Student: The target is a DUF3077 domain-containing protein from Gammaproteobacteria, and the binder is an 86-residue minibinder. Both sequences come first.
Target: MALFAVQGDVPFEQAFSELSVMLGCIRHLTTEAEMENDRQAGSAARILSGLAKALIDDMELGLRKALVSHK
Starting binder: SAADLIFKLIDFQEIQVAILRNGVPPEEAEEVYGELEEIYDEHVEEFEEILEEEPDLDEDDEETIEELLEAAEALIRIPRIQIEMQ

Folding the sequences together gives this model.
Amino acid sequence: MALFAVQGDVPFEQAFSELSVMLGCIRHLTTEAEMENDRQAGSAARILSGLAKALIDDMELGLRKALVSHK
Amino acid sequence: SAADLIFKLIDFQEIQVAILRNGVPPEEAEEVYGELEEIYDEHVEEFEEILEEEPDLDEDDEETIEELLEAAEALIRIPRIQIEMQ
Repeated sequence: MALFAVQGDVPFEQAFSELSVMLGCIRHLTTEAEMENDRQAGSAARILSGLAKALIDDMELGLRKALVSHK
Repeated sequence: SAADLIFKLIDFQEIQVAILRNGVPPEEAEEVYGELEEIYDEHVEEFEEILEEEPDLDEDDEETIEELLEAAEALIRIPRIQIEMQ
């Protein structure tokens, strides 16, 4: 039973995999920003965190559209 | 510190993702999701303390925390939507 499957264009499993990569990158860049005082790494971490949020917002929107269509 | 909170939020979201990918038995779902909500609230409180105590907070760190908190909140909402579809 696919209770957590995404309706629409992007399967949740693929989205979760992409999110995991983004979180790993944010962790690495935040570490570089702290350890090397690297302002560009900090800026990149900020940009990636915004993309991670956008990905999750797309997942939520897709579920809400599926919910409306299913009902 | 701000970096420490960022690391905690990343760890938290990895846990949220793992729970969503593996699923939770229906009889445990409300308790598990309630605990995730409590952890989220604790991180919001920590961010508010950082804002109060660190006048030199880096704008990139502040925005990173804000985005990660918003992402964590959305990850809390997703399983509730999935349950309604059943």
How does this design sit?

Tutor: All structures and binding effects here are computed, none measured. In the model, two binder helices lie against the target's helices. On helix 1, Ile6, Phe7, Ile10, Val17 and Leu20 meet a mostly greasy strip running from the target's Phe16 to Thr30, while Asp11 and Glu14 form salt bridges with its Arg27 and Arg21 pairs with its Glu13. On helix 3, Asp60 to Glu70 face the target's Gly42 to Lys53, a polar stretch, and Leu75 to Met85 cover Ile56 to Leu67, which is greasier. This is our first reference.

Student: The first design carries R21G, D60E, R77M and Q86P. What happens?

Tutor: It scores far below the reference in the prediction, so the reference stays. Arg21 loses its salt bridge with the target's Glu13, and Gly21 only grazes Phe16. Met77 likewise drops Arg77's salt bridge with Glu60. Glu60 keeps its predecessor's salt bridge with Arg46 but loses touch with Gly42, and residue 86 has no lasting contact either way. The likeliest reason is the loss of two charge pairs at once, though the four mutations can't be separated.

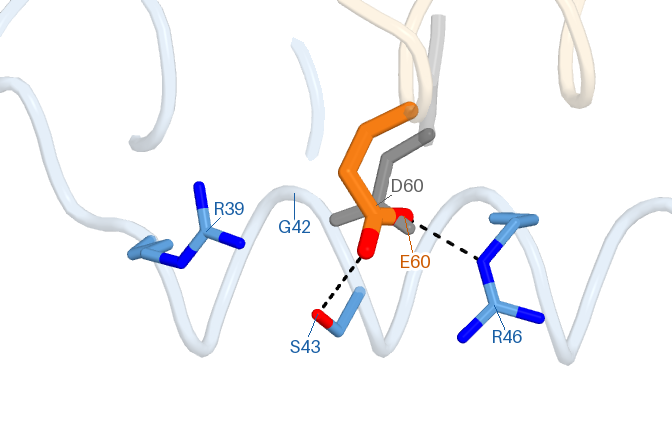
D60E in close-up, with the old side chain gray, the new one orange and the target's Arg39, Gly42, Ser43 and Arg46 blue. Throughout, dashed lines are the polar contacts of just the one model drawn; only those that persist from model to model count as bonds in the text.

Student: Next, two helix 3 mutations go into the same reference: T64R and E67Q. Does either long side chain help?

Tutor: Together they are predicted to be harmful, and the reference is kept. Thr64 hydrogen-bonds to the backbone of the target's Arg46; Arg64 gives that up for a salt bridge with Glu34. Glu67 sits against Ser49 and Gly50, whereas Gln67 makes only fleeting contact there. Several helix 1 contacts also thin out, including Ile6 with Thr30. The contacts don't show which change matters most.

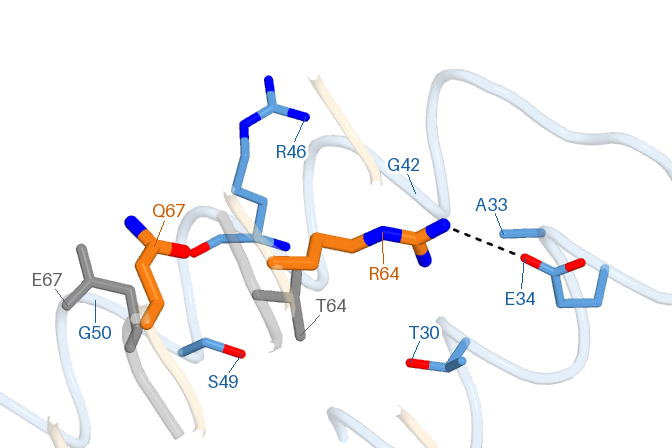
T64R and E67Q beside the target's Glu34, Arg46, Ser49 and Gly50.

Student: Position 67 comes up again, as E67N, along with F7N on helix 1. Phe7 touches the target's Arg27 and Thr30. What does this design do?

Tutor: Predicted affinity rises, and this design becomes the new reference. Asn67 stays against Ser49 and Gly50 and adds a hydrogen bond to Ser49. Asn7 swaps the aromatic ring's contacts for a hydrogen bond to Arg27. A short, neutral amide probably suits the small, polar Ser49, but the two mutations arrive together, so neither can claim the gain.

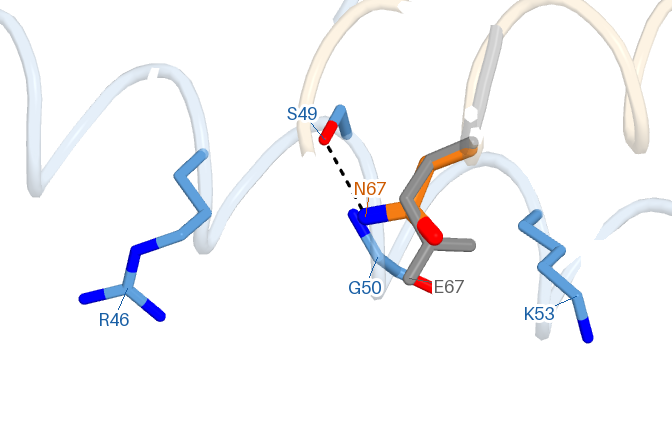
E67N beside the target's Arg46, Ser49, Gly50 and Lys53.

Student: On that new reference, L20F enlarges a helix 1 side chain and T64M makes a helix 3 one greasier. How do they fare?

Tutor: The pair is computed to be strongly unfavorable, so the reference stands. Phe20 still rests on the target's Phe16, as Leu20 does. Met64 touches Ala45 and Arg46 but loses Thr64's hydrogen bond to the backbone of Arg46, and nearby Asp60 lets go of Gly42 and Ser43. One plausible reason is that methionine's nonpolar side chain cannot replace that hydrogen bond.

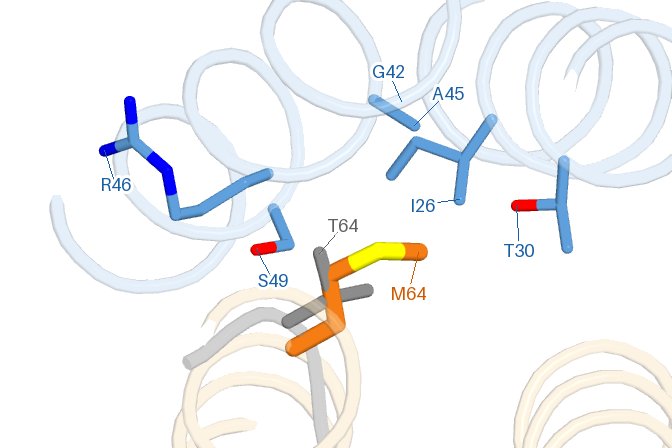
T64M beside the target's Ala45, Arg46 and Ser49.

Student: Now four mild-looking mutations: I6V and D11N on helix 1, A74S and E84Q on helix 3. Are they harmless?

Tutor: No, the design comes out behind in the prediction and is not carried forward. Val6 still touches the target's Thr30, and Gln84 still touches Leu67. Ser74 even gains a hydrogen bond to Asp57. Asn11, however, has only a hydrogen bond to Arg27 where Asp11 has a salt bridge. Losing that negative charge may be the cost, but the other three mutations leave this open.

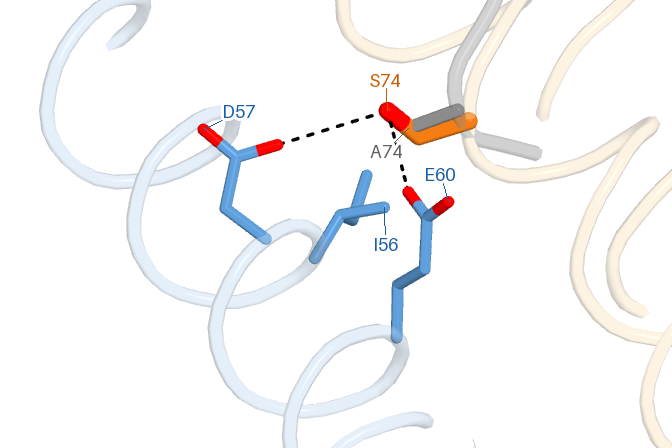
A74S beside the target's Ile56, Asp57 and Glu60.

Student: D11N returns, this time with E14M. Both positions face the target's Arg27. What does the prediction say?

Tutor: Predicted affinity falls, and the reference remains. Asn11 again keeps just a hydrogen bond to Arg27. Met14 turns to Leu23, giving up Glu14's salt bridge. Arg27 therefore loses both of its acidic partners, which probably outweighs the new greasy contact.

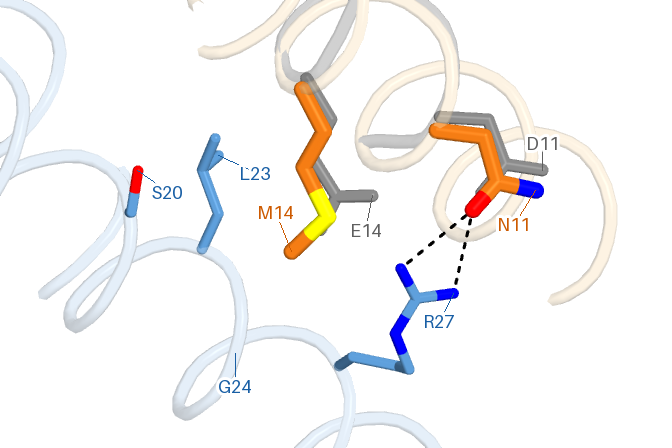
D11N and E14M beside the target's Ser20, Leu23 and Arg27.

Student: What about E14S, L20F, T64S and L75V, all in one design?

Tutor: It falls far behind the reference in the prediction and is dropped. Ser14 has no salt bridge with Arg27 and scarcely meets Leu23. Phe20 reaches the target's Phe12 as well as Phe16. Ser64 keeps the hydrogen bond to the backbone of Arg46 but loses Ser49, and Val75 stays on Ile56. The missing charge at 14 is a likely contributor, with its share unknown.

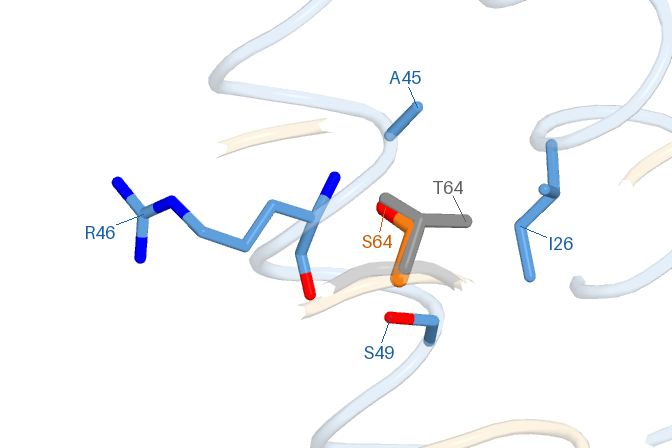
T64S beside the target's Ala45, Arg46 and Ser49.

Student: D60N and E63T both remove a negative charge near the target's Arg46. Does that matter?

Tutor: Hardly: the pair is predicted to be neutral, level with the reference, which stays in place. Asn60 still touches Gly42, Ser43 and Arg46, and a hydrogen bond to Arg46 replaces Asp60's salt bridge. Thr63 rests on Arg46 just as Glu63 does. It seems that a polar side chain of the same size at 60 can do without the charge.

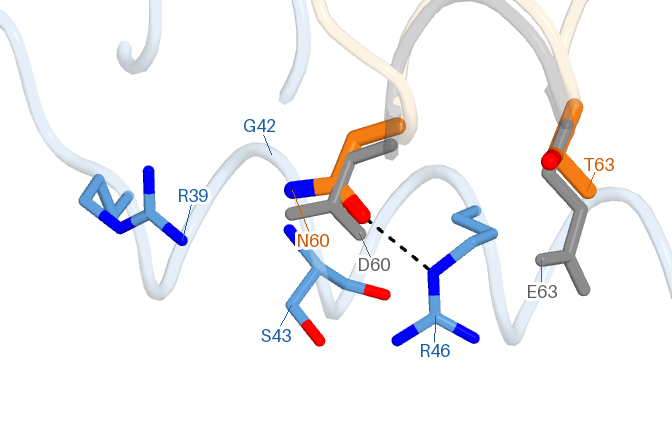
D60N and E63T beside the target's Gly42, Ser43 and Arg46.

Student: L20I reshapes a helix 1 side chain, and I78K puts a charge on helix 3. Ile78 sits against the target's Met59, Glu60 and Leu63. What follows?

Tutor: The design is predicted to be severely harmful, so the reference holds. Ile20 still covers Phe16. Lys78 touches Glu60 and hydrogen-bonds to the backbone of Ile56, but it leaves Met59 and Leu63, and Arg77 loses its salt bridge with Glu60. A charged side chain probably fits poorly where a greasy one is in contact with Met59 and Leu63.

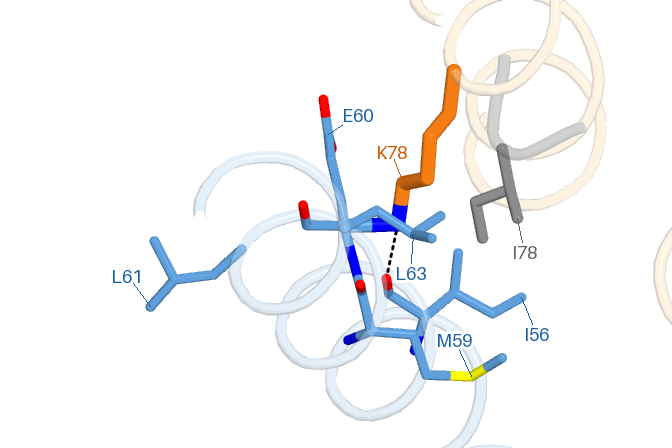
I78K beside the target's Ile56, Met59, Glu60 and Leu63.

Student: The next design combines D11E, E14F and L20A on helix 1 with M85R near the end of helix 3. How does it compare?

Tutor: It scores below the reference and is set aside. Glu11 preserves the salt bridge with Arg27. Phe14 loses its own but gathers contacts with Ser20, Leu23 and Arg27. Ala20 still touches Phe16, with less surface to offer. Arg85 keeps Leu67 but not Ala66. Putting a charge on this greasy patch may hurt, though four mutations together hide the main cause.

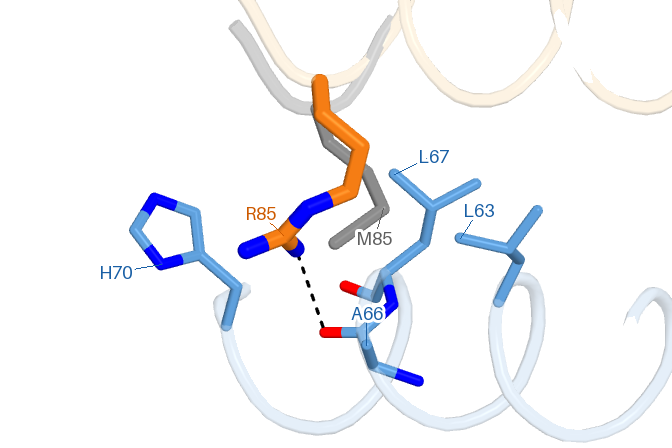
M85R beside the target's Leu63, Ala66 and Leu67.

Student: Q13A and V17A trim helix 1, while D60E and L75V alter helix 3. Is the trimming tolerated?

Tutor: Not in this company: the design is computed to be highly unfavorable, and the reference is unchanged. Ala13 still meets the target's Leu23, and Val75 still meets Ile56. Ala17 all but loses Phe16, which Val17 covers. Glu60 keeps its salt bridge with Arg46 but not its contact with Gly42. The smaller greasy surface at 17 is a reasonable suspect, no more.

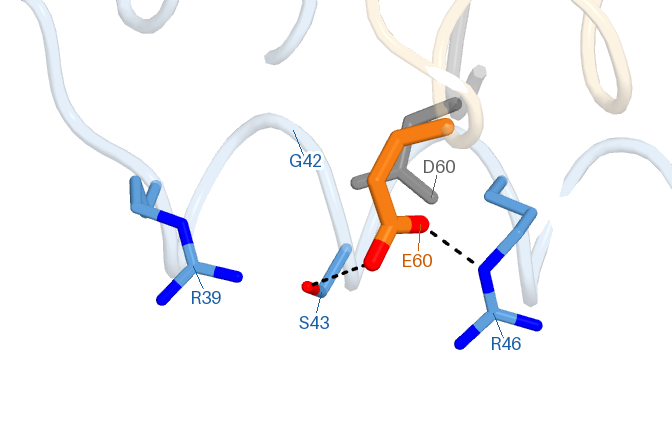
D60E beside the target's Gly42, Ser43 and Arg46.

Student: Here come D11T and R21E on helix 1, with L68G and E84G on helix 3. What now?

Tutor: Predicted affinity drops sharply, and the reference stays. In the reference, Asp11 pairs with Arg27, Arg21 with Glu13, Leu68 touches Ser49 and Glu84 touches Leu67. For this design the model settles on no reliable placement, so its new contacts can't be read and the drop can't be traced to any one mutation.

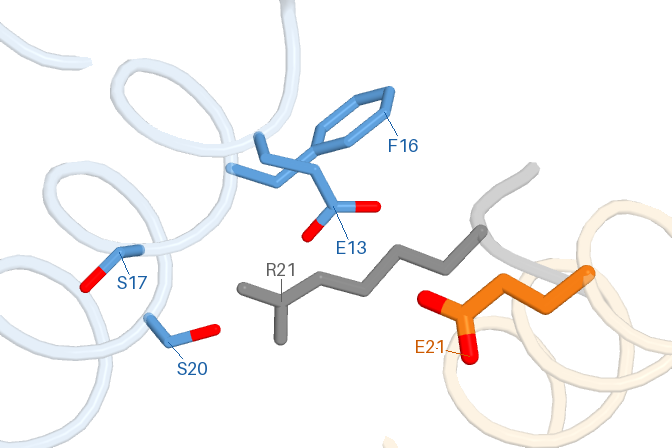
R21E, laid onto the earlier design's pose, beside the target's Glu13, Phe16, Ser17 and Ser20.

Student: D11F, D60E, A71I and I81Y mostly add bulk. Does more surface help?

Tutor: The prediction says harmful, so nothing is carried forward. Ile71 does gain Leu19 and Ala52 beside Lys53, and Tyr81 adds a hydrogen bond to Glu60 while leaving Leu67. Phe11, though, finds no stable partner where Asp11 has its salt bridge with Arg27, and Glu60 again misses Gly42. An uncharged ring is probably a poor substitute beside Arg27, but the other mutations may matter too.

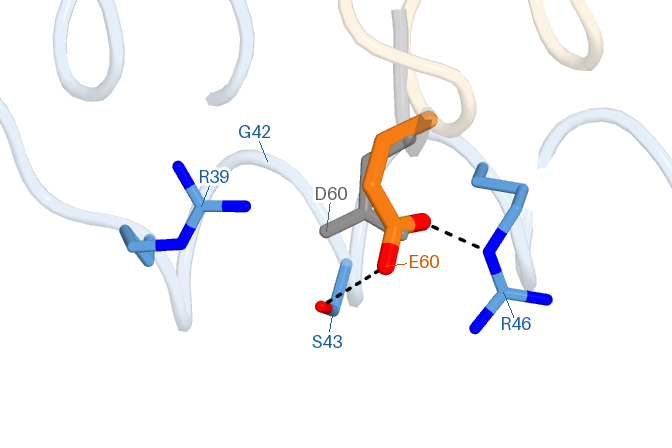
D60E beside the target's Gly42, Ser43 and Arg46.

Student: V17F, L20H and R21E rework the end of helix 1, and I81Q changes helix 3. Where does this land?

Tutor: Behind the reference, which is retained. Phe17 widens its contacts from Phe16 to Leu19 and Leu23, and His20 still touches Phe16. Glu21 makes no lasting contact, whereas Arg21 pairs with the target's Glu13. Gln81 only brushes Glu60 and Leu63. Like charges at binder Glu21 and target Glu13 would repel, a likely part of the predicted loss.

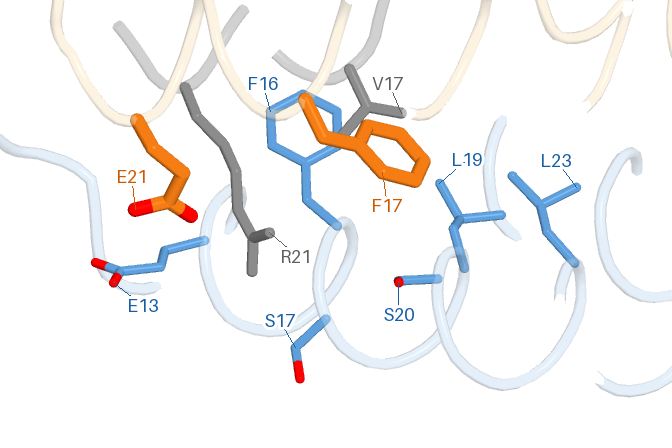
V17F and R21E beside the target's Glu13, Phe16, Leu19 and Leu23.

Student: D60E appears once more, with I78Y. Can an aromatic ring replace Ile78?

Tutor: The pair is predicted to be harmful, and the reference stays. Tyr78 keeps Met59, Glu60 and Leu63, and adds Ile56 and a hydrogen bond to its backbone. Glu60 loses Gly42, and Arg77 loses its packing against Glu60. On contacts alone Tyr78 looks good, so they don't explain the result.

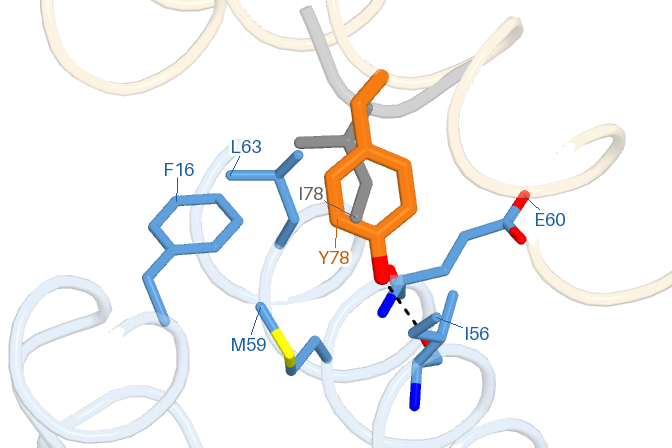
I78Y beside the target's Ile56, Met59, Glu60 and Leu63.

Student: A3V, D60N, D61Y and A71G go in together. Ala3 and Asp61 do little in the reference. What changes?

Tutor: The design comes out ahead in the prediction and becomes the new reference. Val3 makes firm contact with the target's Thr30 and Glu34. Tyr61 hydrogen-bonds to the backbone of Glu34, where Asp61 has no lasting contact. Asn60 keeps Gly42, Ser43 and Arg46, while Gly71 gives up most of Ala71's contact with Lys53. Replacing an acid near Glu34 with a neutral, polar ring may help, but the credit is shared among four mutations.

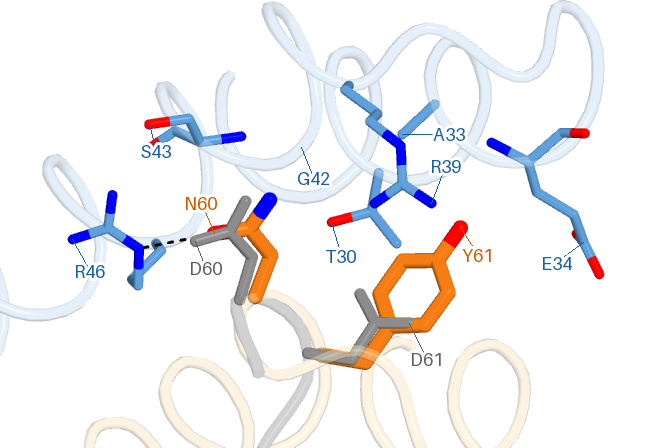
D60N and D61Y beside the target's Glu34, Gly42, Ser43 and Arg46.

Student: So which design is best overall?

Tutor: This last one, predicted to bind better than the start. It carries A3V, F7N, D60N, D61Y, E67N and A71G.
Final binder: SAVDLINKLIDFQEIQVAILRNGVPPEEAEEVYGELEEIYDEHVEEFEEILEEEPDLDENYEETIENLLEGAEALIRIPRIQIEMQ

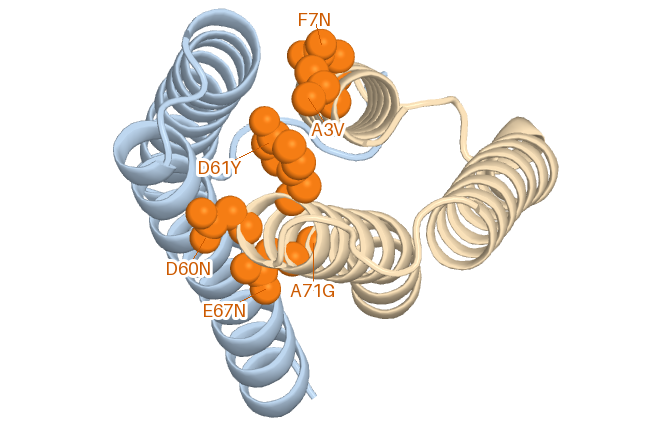
The whole final complex, with the target pale blue, the binder pale orange and the side chains that differ from the start as orange spheres.

Student: What does this target want from a binder?

Tutor: The predictions favor acids at 11 and 14 facing the target's Arg27, and Arg21 facing Glu13; every design that changes one of these scores lower, even D11E, which keeps its salt bridge but has company. They favor keeping medium-sized greasy residues at 17 and 20 against Phe16, and at 78, 81 and 85 along Met59 to Leu67. Avoid charge at 78 and probably at 85.

Around Arg46 and Ser49, polar and compact looks best: Asn60, Thr64 and Asn67. D60N is neutral in one design and part of a gain in another, while D60E appears only in losing designs, always with other mutations. Tyr61 and Val3 near Glu34 look promising, though neither is tested alone. Above all, extra contacts don't guarantee a better prediction, as I78Y shows.